Tuning a minibinder against a Streptomyces CHRD domain-containing protein

The target is a CHRD domain-containing protein from Streptomyces.

Target sequence: MIFGPRVGPVMLSIMQGVLMIKARLKASVAALAATVLFTGLSAGEAMAVPNSTKTFSLSGTYQGHTGYTEGYLYFYNRSVGITGTVKSNTTGCVQVVIAVHAGGRETDHQTRTACGRGTGTSTGFNYTASADIPGGADEVEINLAGLDGRGQIDAVITGGRYRP

Starting minibinder: HINLFDVWLLLQLAKGFILKNIDIIEKGKGDKKVKDKLKKELKKKFENAKKPSGLITEEEVEIAFKIASEVID

Structure prediction before any mutation:
């Protein structure tokens, strides 16, 4: 495929636009509805006994990126408690990308970034992800990525999938 | 079947690659050899992401690569 030299900010916008088109009407409508309605309802479930608990521990070195992420997943009726840490073992940054799926589609994703070596090289997280459909979450997917100097994902170091 | 999150992740990887190589892409306008080299390098990064990542499939790589290749062109 040959389109010639449309590069720079316009090309970046086109690529982001294509991503939005692929995720288009269904994801946009769902995101707006979820934002408007009630993230606070999930807070009540943090006091409940989880239906299932899973541990994650992902580490590796790939293309000059080294780090780990580890923690716990607490599967509740319509939410997932997610607690853990991400740590860079280089001077650069690593990022954990955590996606929650329910009913075969993504209901939440978040990232946490840890940079540098030595003091302050890890980032802790403890949050509740929405899975507000009947049956709750059916999978959590966790990926550990290395970032470049611009803060963009440069490599996927490792990953895993976790089910209740 | 297609996990849209996997495709999204690969497209984030492609975004980082394109930004890292933006000067080469701009200066290599109309040069098929430069474009083919960049596409080959991006495909390699996608293939490498399959091995360590959470089970990214070849079909997901194909979809993301087609999209990103159009941007490089």
């Amino acid at each position: 495929m040959i389109f010639g030299p449309r590069v720079g900010p316009v090309m970046l916008s086109i690529m982001q636009g294509v991503l939005m088109i692929k995720a288009r009407l269904k994801a946009s409508v769902a995101a707006l509805a979820a934002t408007v309605l009630f993230t606070g309802l999930s807070a009540g479930e943090a006091m409940a006994v989880p239906n299932s608990t899973k541990t994650f521990s992902l580490s590796g070195t790939y293309q000059g990126h080294t780090g780990y992420t580890e923690g716990y997943l607490y599967f509740y009726n319509r939410s997932v408690g997610i607690t853990g840490t991400v740590k860079s073992n280089t001077t650069g940054c690593v990022q954990v990308v955590i996606a929650v799926h329910a009913g075969g589609r993504e209901t939440d994703h978040q990232t946490r970034t840890a940079c540098g070596r030595g003091t302050g090289t890890s980032t802790g997280f403890n949050y509740t992800a929405s899975a507000d459909i009947p049956g709750g979450a059916d999978e959590v997917e966790i990926n550990l990525a290395g970032l470049d100097g611009r803060g963009q994902i440069d490599a996927v170091i490792t990953g895993g999938r976790y089910r209740p | 079947h297609i996990n849209l999150f996997d495709v999204w992740l690969l497209l984030q990887l492609a975004k980082g690659f394109i930004l890292k190589n933006i000067d080469i892409i701009e200066k290599g306008k109309g040069d098929k050899k430069v474009k083919d080299k960049l596409k080959k390098e991006l495909k390699k990064k996608f293939e490498n992401a399959k091995k360590p990542s959470g089970l990214i499939t070849e079909e997901e790589v194909e979809i993301a690569f087609k999209i990103a290749s159009e941007v490089i062109d």

All structures and binding effects here come from computation, not measurement.

Trial 1 puts L55V and I63L into the starting binder, our first incumbent: keep, cut, or indifferent?

Result: Indifferent; predicted binding is about flat, so the incumbent stays. The loop residue L55 rests against target R161. In a shifted pose, the shorter valine also meets target E141 and G160 and hydrogen-bonds to R161 through its backbone, with no net gain. Position 63 makes no lasting contact either way.

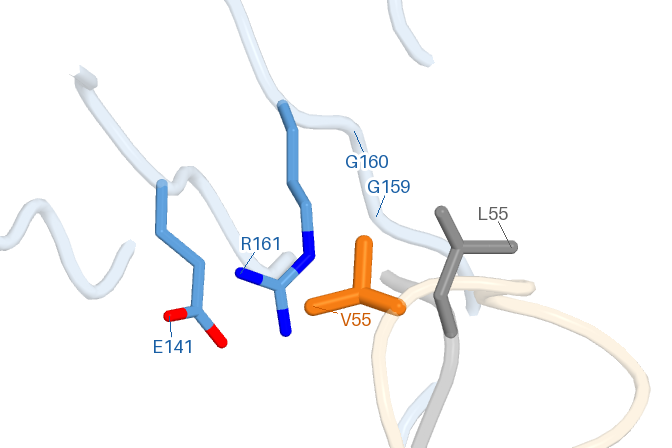
L55V near target E141, G160 and R161, with the old side chain gray, the new one orange and target residues blue. In every panel, a dashed line is a polar contact in that particular model; the text counts only contacts that most of the models share.

In trial 2, do N3G and G16E help or hurt?

Result: They hurt predicted binding badly, and no reliable pose emerges. Glycine removes the side chain of N3, which hydrogen-bonds to target E141. G16, in the first helix, grazes target D148, Q152 and I153, so glutamate there may add unwelcome bulk and negative charge.

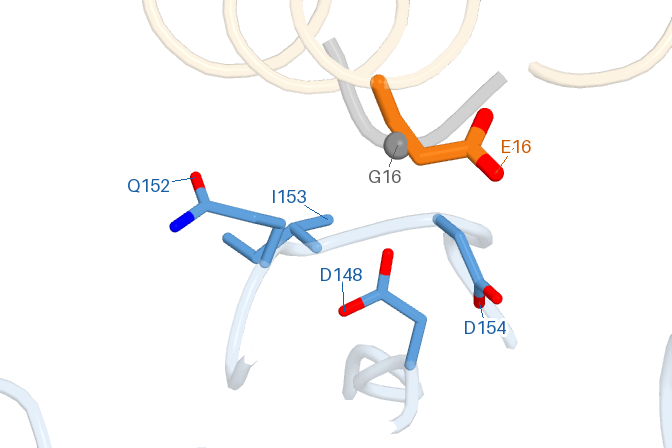
G16E beside target D148, Q152, I153 and D154.

Is there any binding benefit from L9N and P52F in trial 3?

Result: None. The pair is a large predicted liability and leaves the binder's placement uncertain. L9 lies against target N143 and V156, and P52, in the second helix, against target I157. Asparagine may offer too little nonpolar surface at 9, or phenylalanine too much bulk at 52.

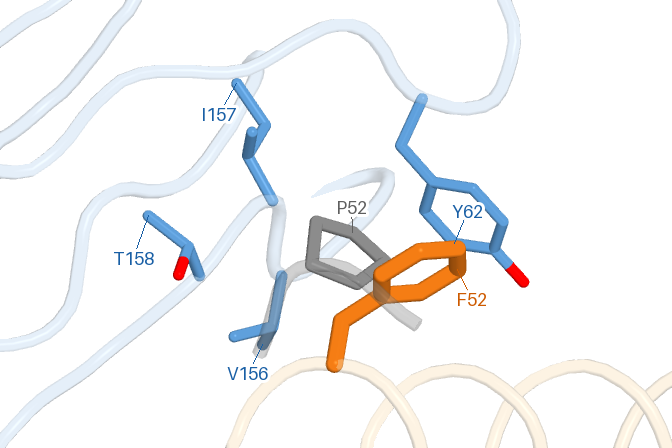
P52F with target Y62, V156 and I157.

What's your call on trial 4, N3S with K39W?

Result: Cut; predicted binding worsens. The shorter serine gives up N3's hydrogen bond to target E141 and only brushes E141 and H101. Position 39 stays off the interface, while the pose moves and binder S53 meets target G159. The lost bond is a plausible cause, consistent with N3G.

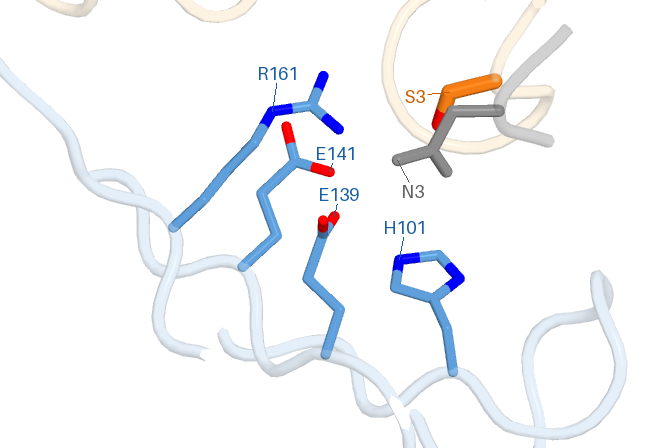
N3S near target H101 and E141.

Trial 5 brings I67K and D73E: help or harm?

Result: Heavy predicted harm, with no dependable pose. Neither I67, in the third helix, nor the terminal D73 has a steady partner on the target, so contacts don't explain it. Replacing a hydrophobic residue with lysine might disturb the binder's own fold.

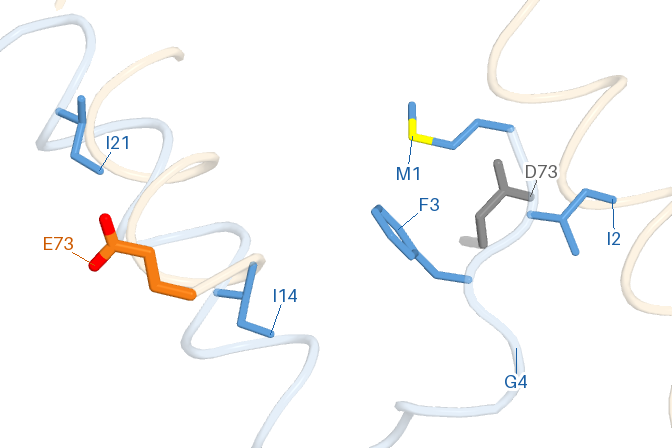
D73E overlaid on the earlier pose, with target M1, F3, I14 and I21.

Does binding gain anything from D6M and E26Q in trial 6?

Result: Yes, a predicted benefit, and this becomes the incumbent. D6, in the first helix, forms a salt bridge with target R161 but sits near the like-charged target E141. Methionine drops the bridge and nestles against E141, so relief from repulsion may be the gain, though the mutations aren't tested apart. Position 26 loses a faint contact with target V7.

As the pose adjusts, binder S53 gains a hydrogen bond to target N143, while binder F5 leaves target E141 and binder L9 leaves target V156.

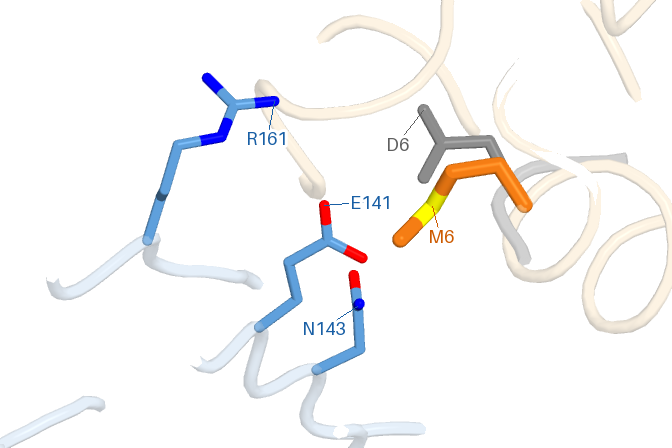
D6M among target E141, N143 and R161.

Keep, cut, or indifferent on trial 7, Q26E with F65L?

Result: Cut; modelled binding weakens. Neither position holds the target before or after, so the effect is presumably indirect. The binder shifts, restoring those F5 and L9 contacts but losing S53's bond to target N143 and a backbone hydrogen bond between P52 and target G159.

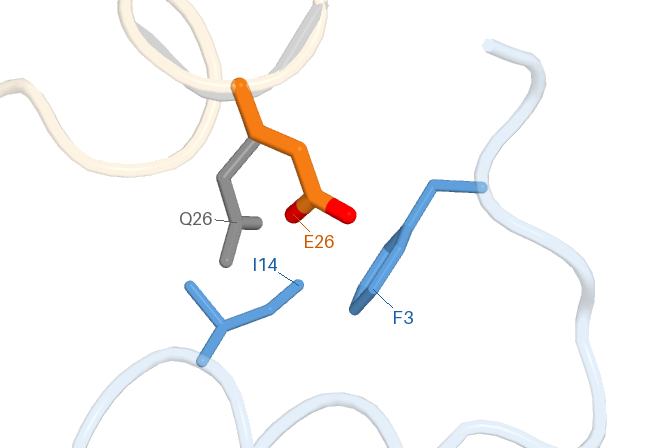
Q26E with target F3 and I14, the old binder overlaid on the new pose.

Do K20V and L55I help or hurt in trial 8?

Result: They hurt severely in the prediction, which yields no trustworthy pose. K20, in the first helix, only skims target R150, while L55 lies across target E141, G160 and R161. Both replacements branch close to the backbone, which helices tend to dislike, but this trial can't assign blame.

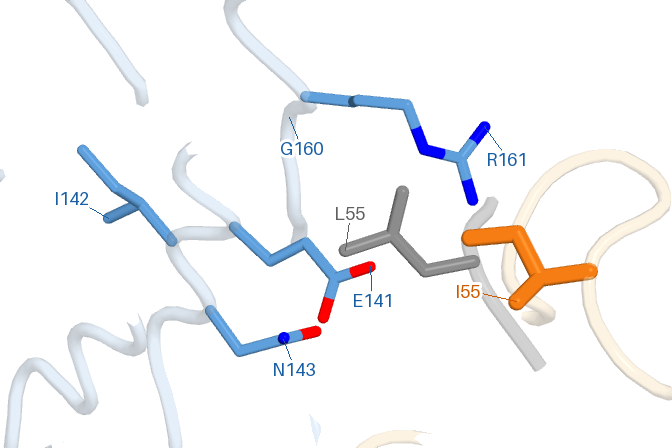
L55I overlaid on the earlier pose, with target E141, G160 and R161.

Any binding benefit from trial 9, which pairs M6Q with L55I?

Result: No real benefit or harm is predicted, and the incumbent stands. Glutamine swaps methionine's packing for hydrogen bonds to target E141 and N143. Isoleucine keeps target E141 and G160 but lets go of R161. Elsewhere, binder L9, K15 and K20 engage target V156, Q152 and D154, respectively. Position 6 seems to accept a polar, uncharged side chain, and the tolerance of L55I here casts suspicion on K20V in trial 8.

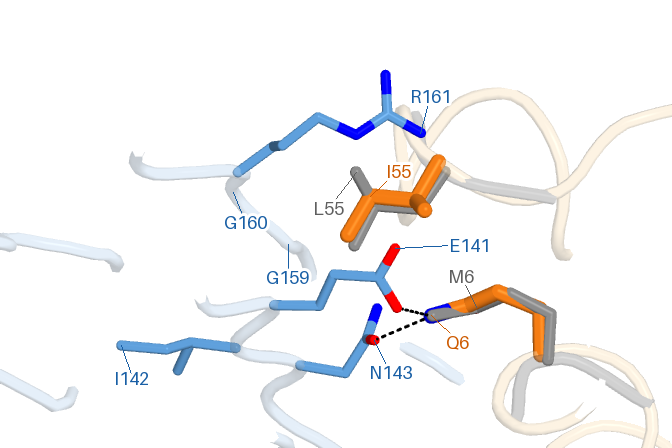
L55I and M6Q around target E141, N143, G160 and R161.

How would you call K20D and S53R in trial 10?

Result: Cut; predicted binding falls sharply, with no well-defined pose. Aspartate reverses the charge at 20, a position that can reach the acidic target D154. Arginine replaces the little second-helix serine bonded to target N143. Repulsion, crowding or both could be responsible.

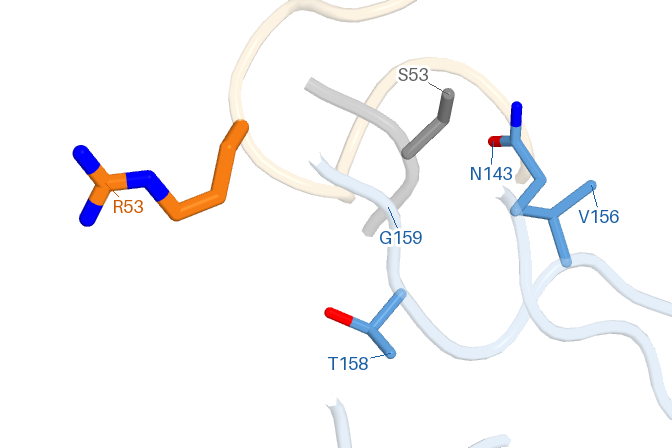
S53R overlaid on the earlier pose, with target N143, V156 and G159.

Trial 11 tries G28Y and P52N. Do they help or hurt?

Result: They help greatly in the prediction, giving a new incumbent that also retains M6 and Q26. P52 sits against target Y62 and I157 and bonds to the backbone of G159. Asparagine keeps only the Y62 contact but hydrogen-bonds to the backbone of target V156. Binder K20 gains a salt bridge to target D154, binder N48 trades its backbone bond to Y62 for a side-chain one, and binder W8 leaves target H109.

A compact amide may suit this exposed strand backbone better than proline or phenylalanine. Y28 has no steady target contact, but replacing glycine could stabilize the first helix, so the credit stays with the pair.

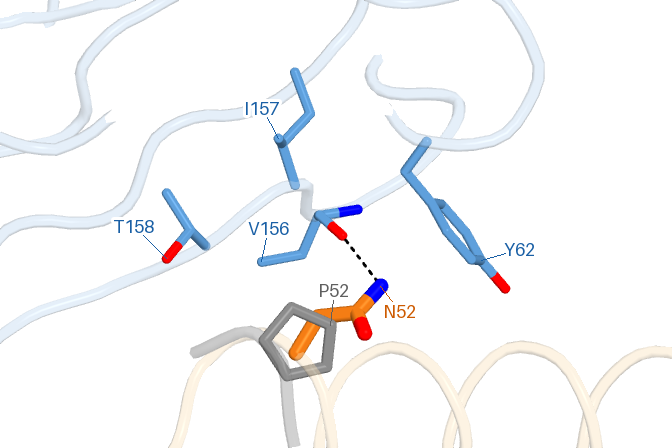
P52N with target Y62, V156 and I157, the old binder overlaid on the new pose.

Is anything gained from F5M and I67F in trial 12?

Result: Predicted binding hardly changes, so neither is adopted. F5's ring, on the first helix, covers target V97, A99, E106 and H109, and the slimmer methionine holds only A99 and H109. A shift brings binder L9 onto target V156 and binder Q12 onto target I153, perhaps compensating. Position 67 loses a slight touch on target G17 but stays hydrophobic, which may be why it is better tolerated than I67K.

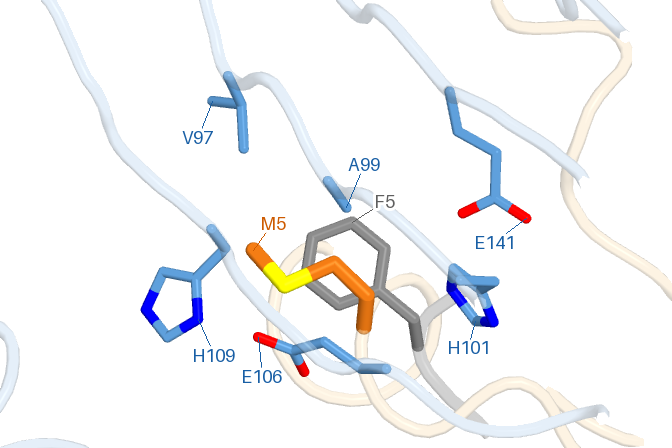
F5M over target V97, A99, E106 and H109.

Trial 13 combines K20P and L55I: keep, cut, or indifferent?

Result: Cut; computed binding declines. Proline leans on target R150 but forfeits the salt bridge to D154, and it may distort the helix. Isoleucine retains target E141, G160 and R161 but loses G159. In the altered pose, binder S53 bonds backbone to backbone with G159, and binder L19 leaves target Q152. Given trial 9, losing the lysine is the likelier problem.

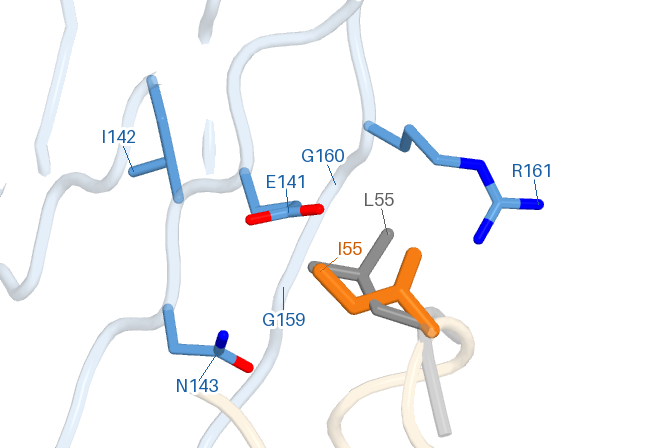
L55I beside target E141, G159, G160 and R161.

Do K35M and E70K, in trial 14, help or hurt?

Result: Neither; predicted binding stays about level, and the incumbent remains. These second- and third-helix positions have no lasting target contact before or after, which probably explains why even a charge reversal passes quietly.

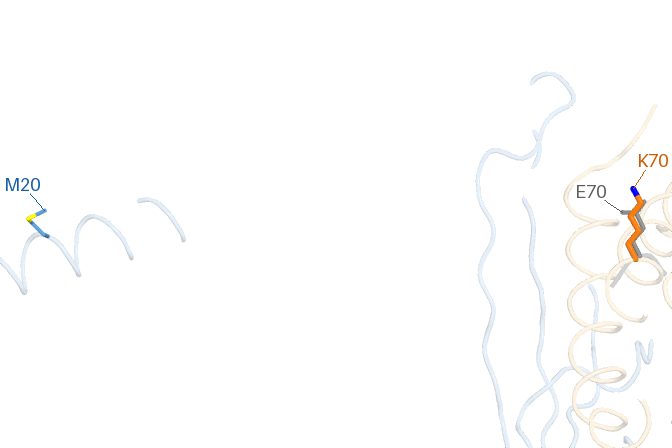
E70K with target M20.

Any binding benefit from L9K and K15E in trial 15?

Result: None. They are a major predicted liability, and no credible pose is found. L9 sits against target N143, while K15 only brushes target Q152. Lysine may place a charge where nonpolar packing is needed, echoing L9N, although K15E could contribute.

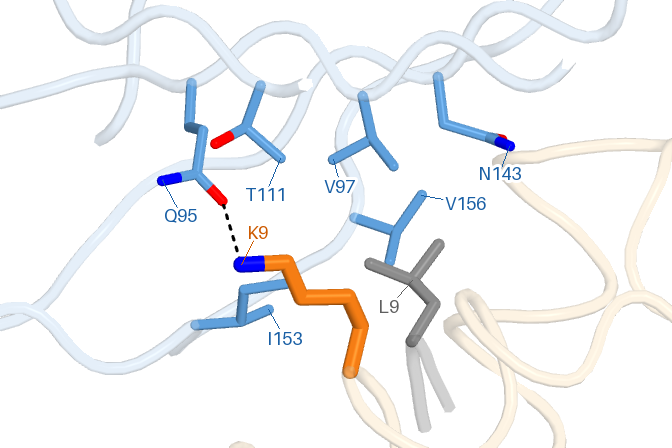
L9K among target V97, N143, I153 and V156.

What's the call on A49M and S53Y in trial 16?

Result: Cut; predicted binding is much worse. Methionine keeps alanine's contact with target V156. Tyrosine still hydrogen-bonds to target N143 and spreads over V156, T158 and G159. But the pose moves: binder M6 leaves target E141, and binder N48 and N52 lose their bonds to target Y62 and V156. New contacts from binder F5 to target E141, and W8 to target V97 and H109, don't compensate. The added bulk probably pushes the second helix out of place.

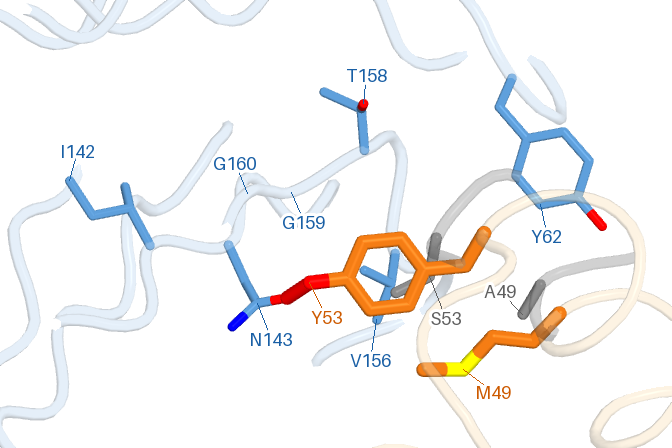
S53Y and A49M with target N143, V156, T158 and G159.

The best design overall comes from trial 11 and carries D6M, E26Q, G28Y and P52N. It is predicted to bind far better than the start, with a confidently modelled interface.

Final minibinder: HINLFMVWLLLQLAKGFILKNIDIIQKYKGDKKVKDKLKKELKKKFENAKKNSGLITEEEVEIAFKIASEVID

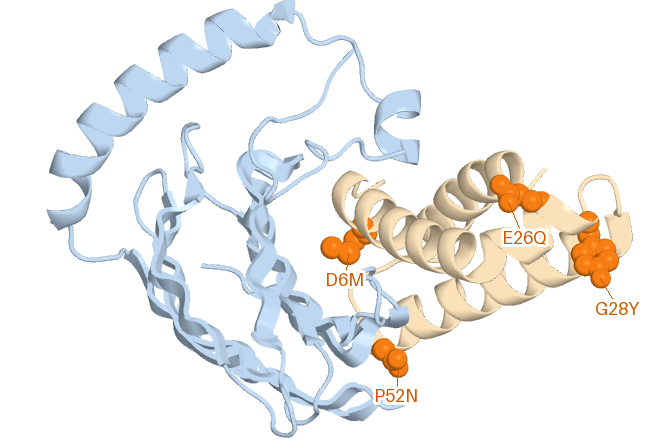
The final complex, with the target pale blue, the binder pale orange and side chains that differ from the start as orange spheres.

So what does this target want? On the binder's first helix, the predictions favor nonpolar side chains: phenylalanine or methionine at 5 over target A99 and H109, and leucines at 9, 13 and 19 against target N143, I153 and Q152. Near target E141, they favor a hydrogen-bonding asparagine at 3, an uncharged methionine or glutamine at 6, and an aliphatic residue at 55.

Target D154 takes salt bridges from binder K20 and K45. The second helix fits best with compact residues: N48 bonding to target Y62, A49 and N52 meeting target V156, and S53 bonding to target N143.

The predictions argue against an acid at 6 or 16, shortening N3, a polar residue at 9, replacing K20, bulk at 49, 52 or 53, and lysine at 67. Because mutations came in pairs, each preference is an inference, and L13, L19, K45 and N48 are supported only by their modelled contacts.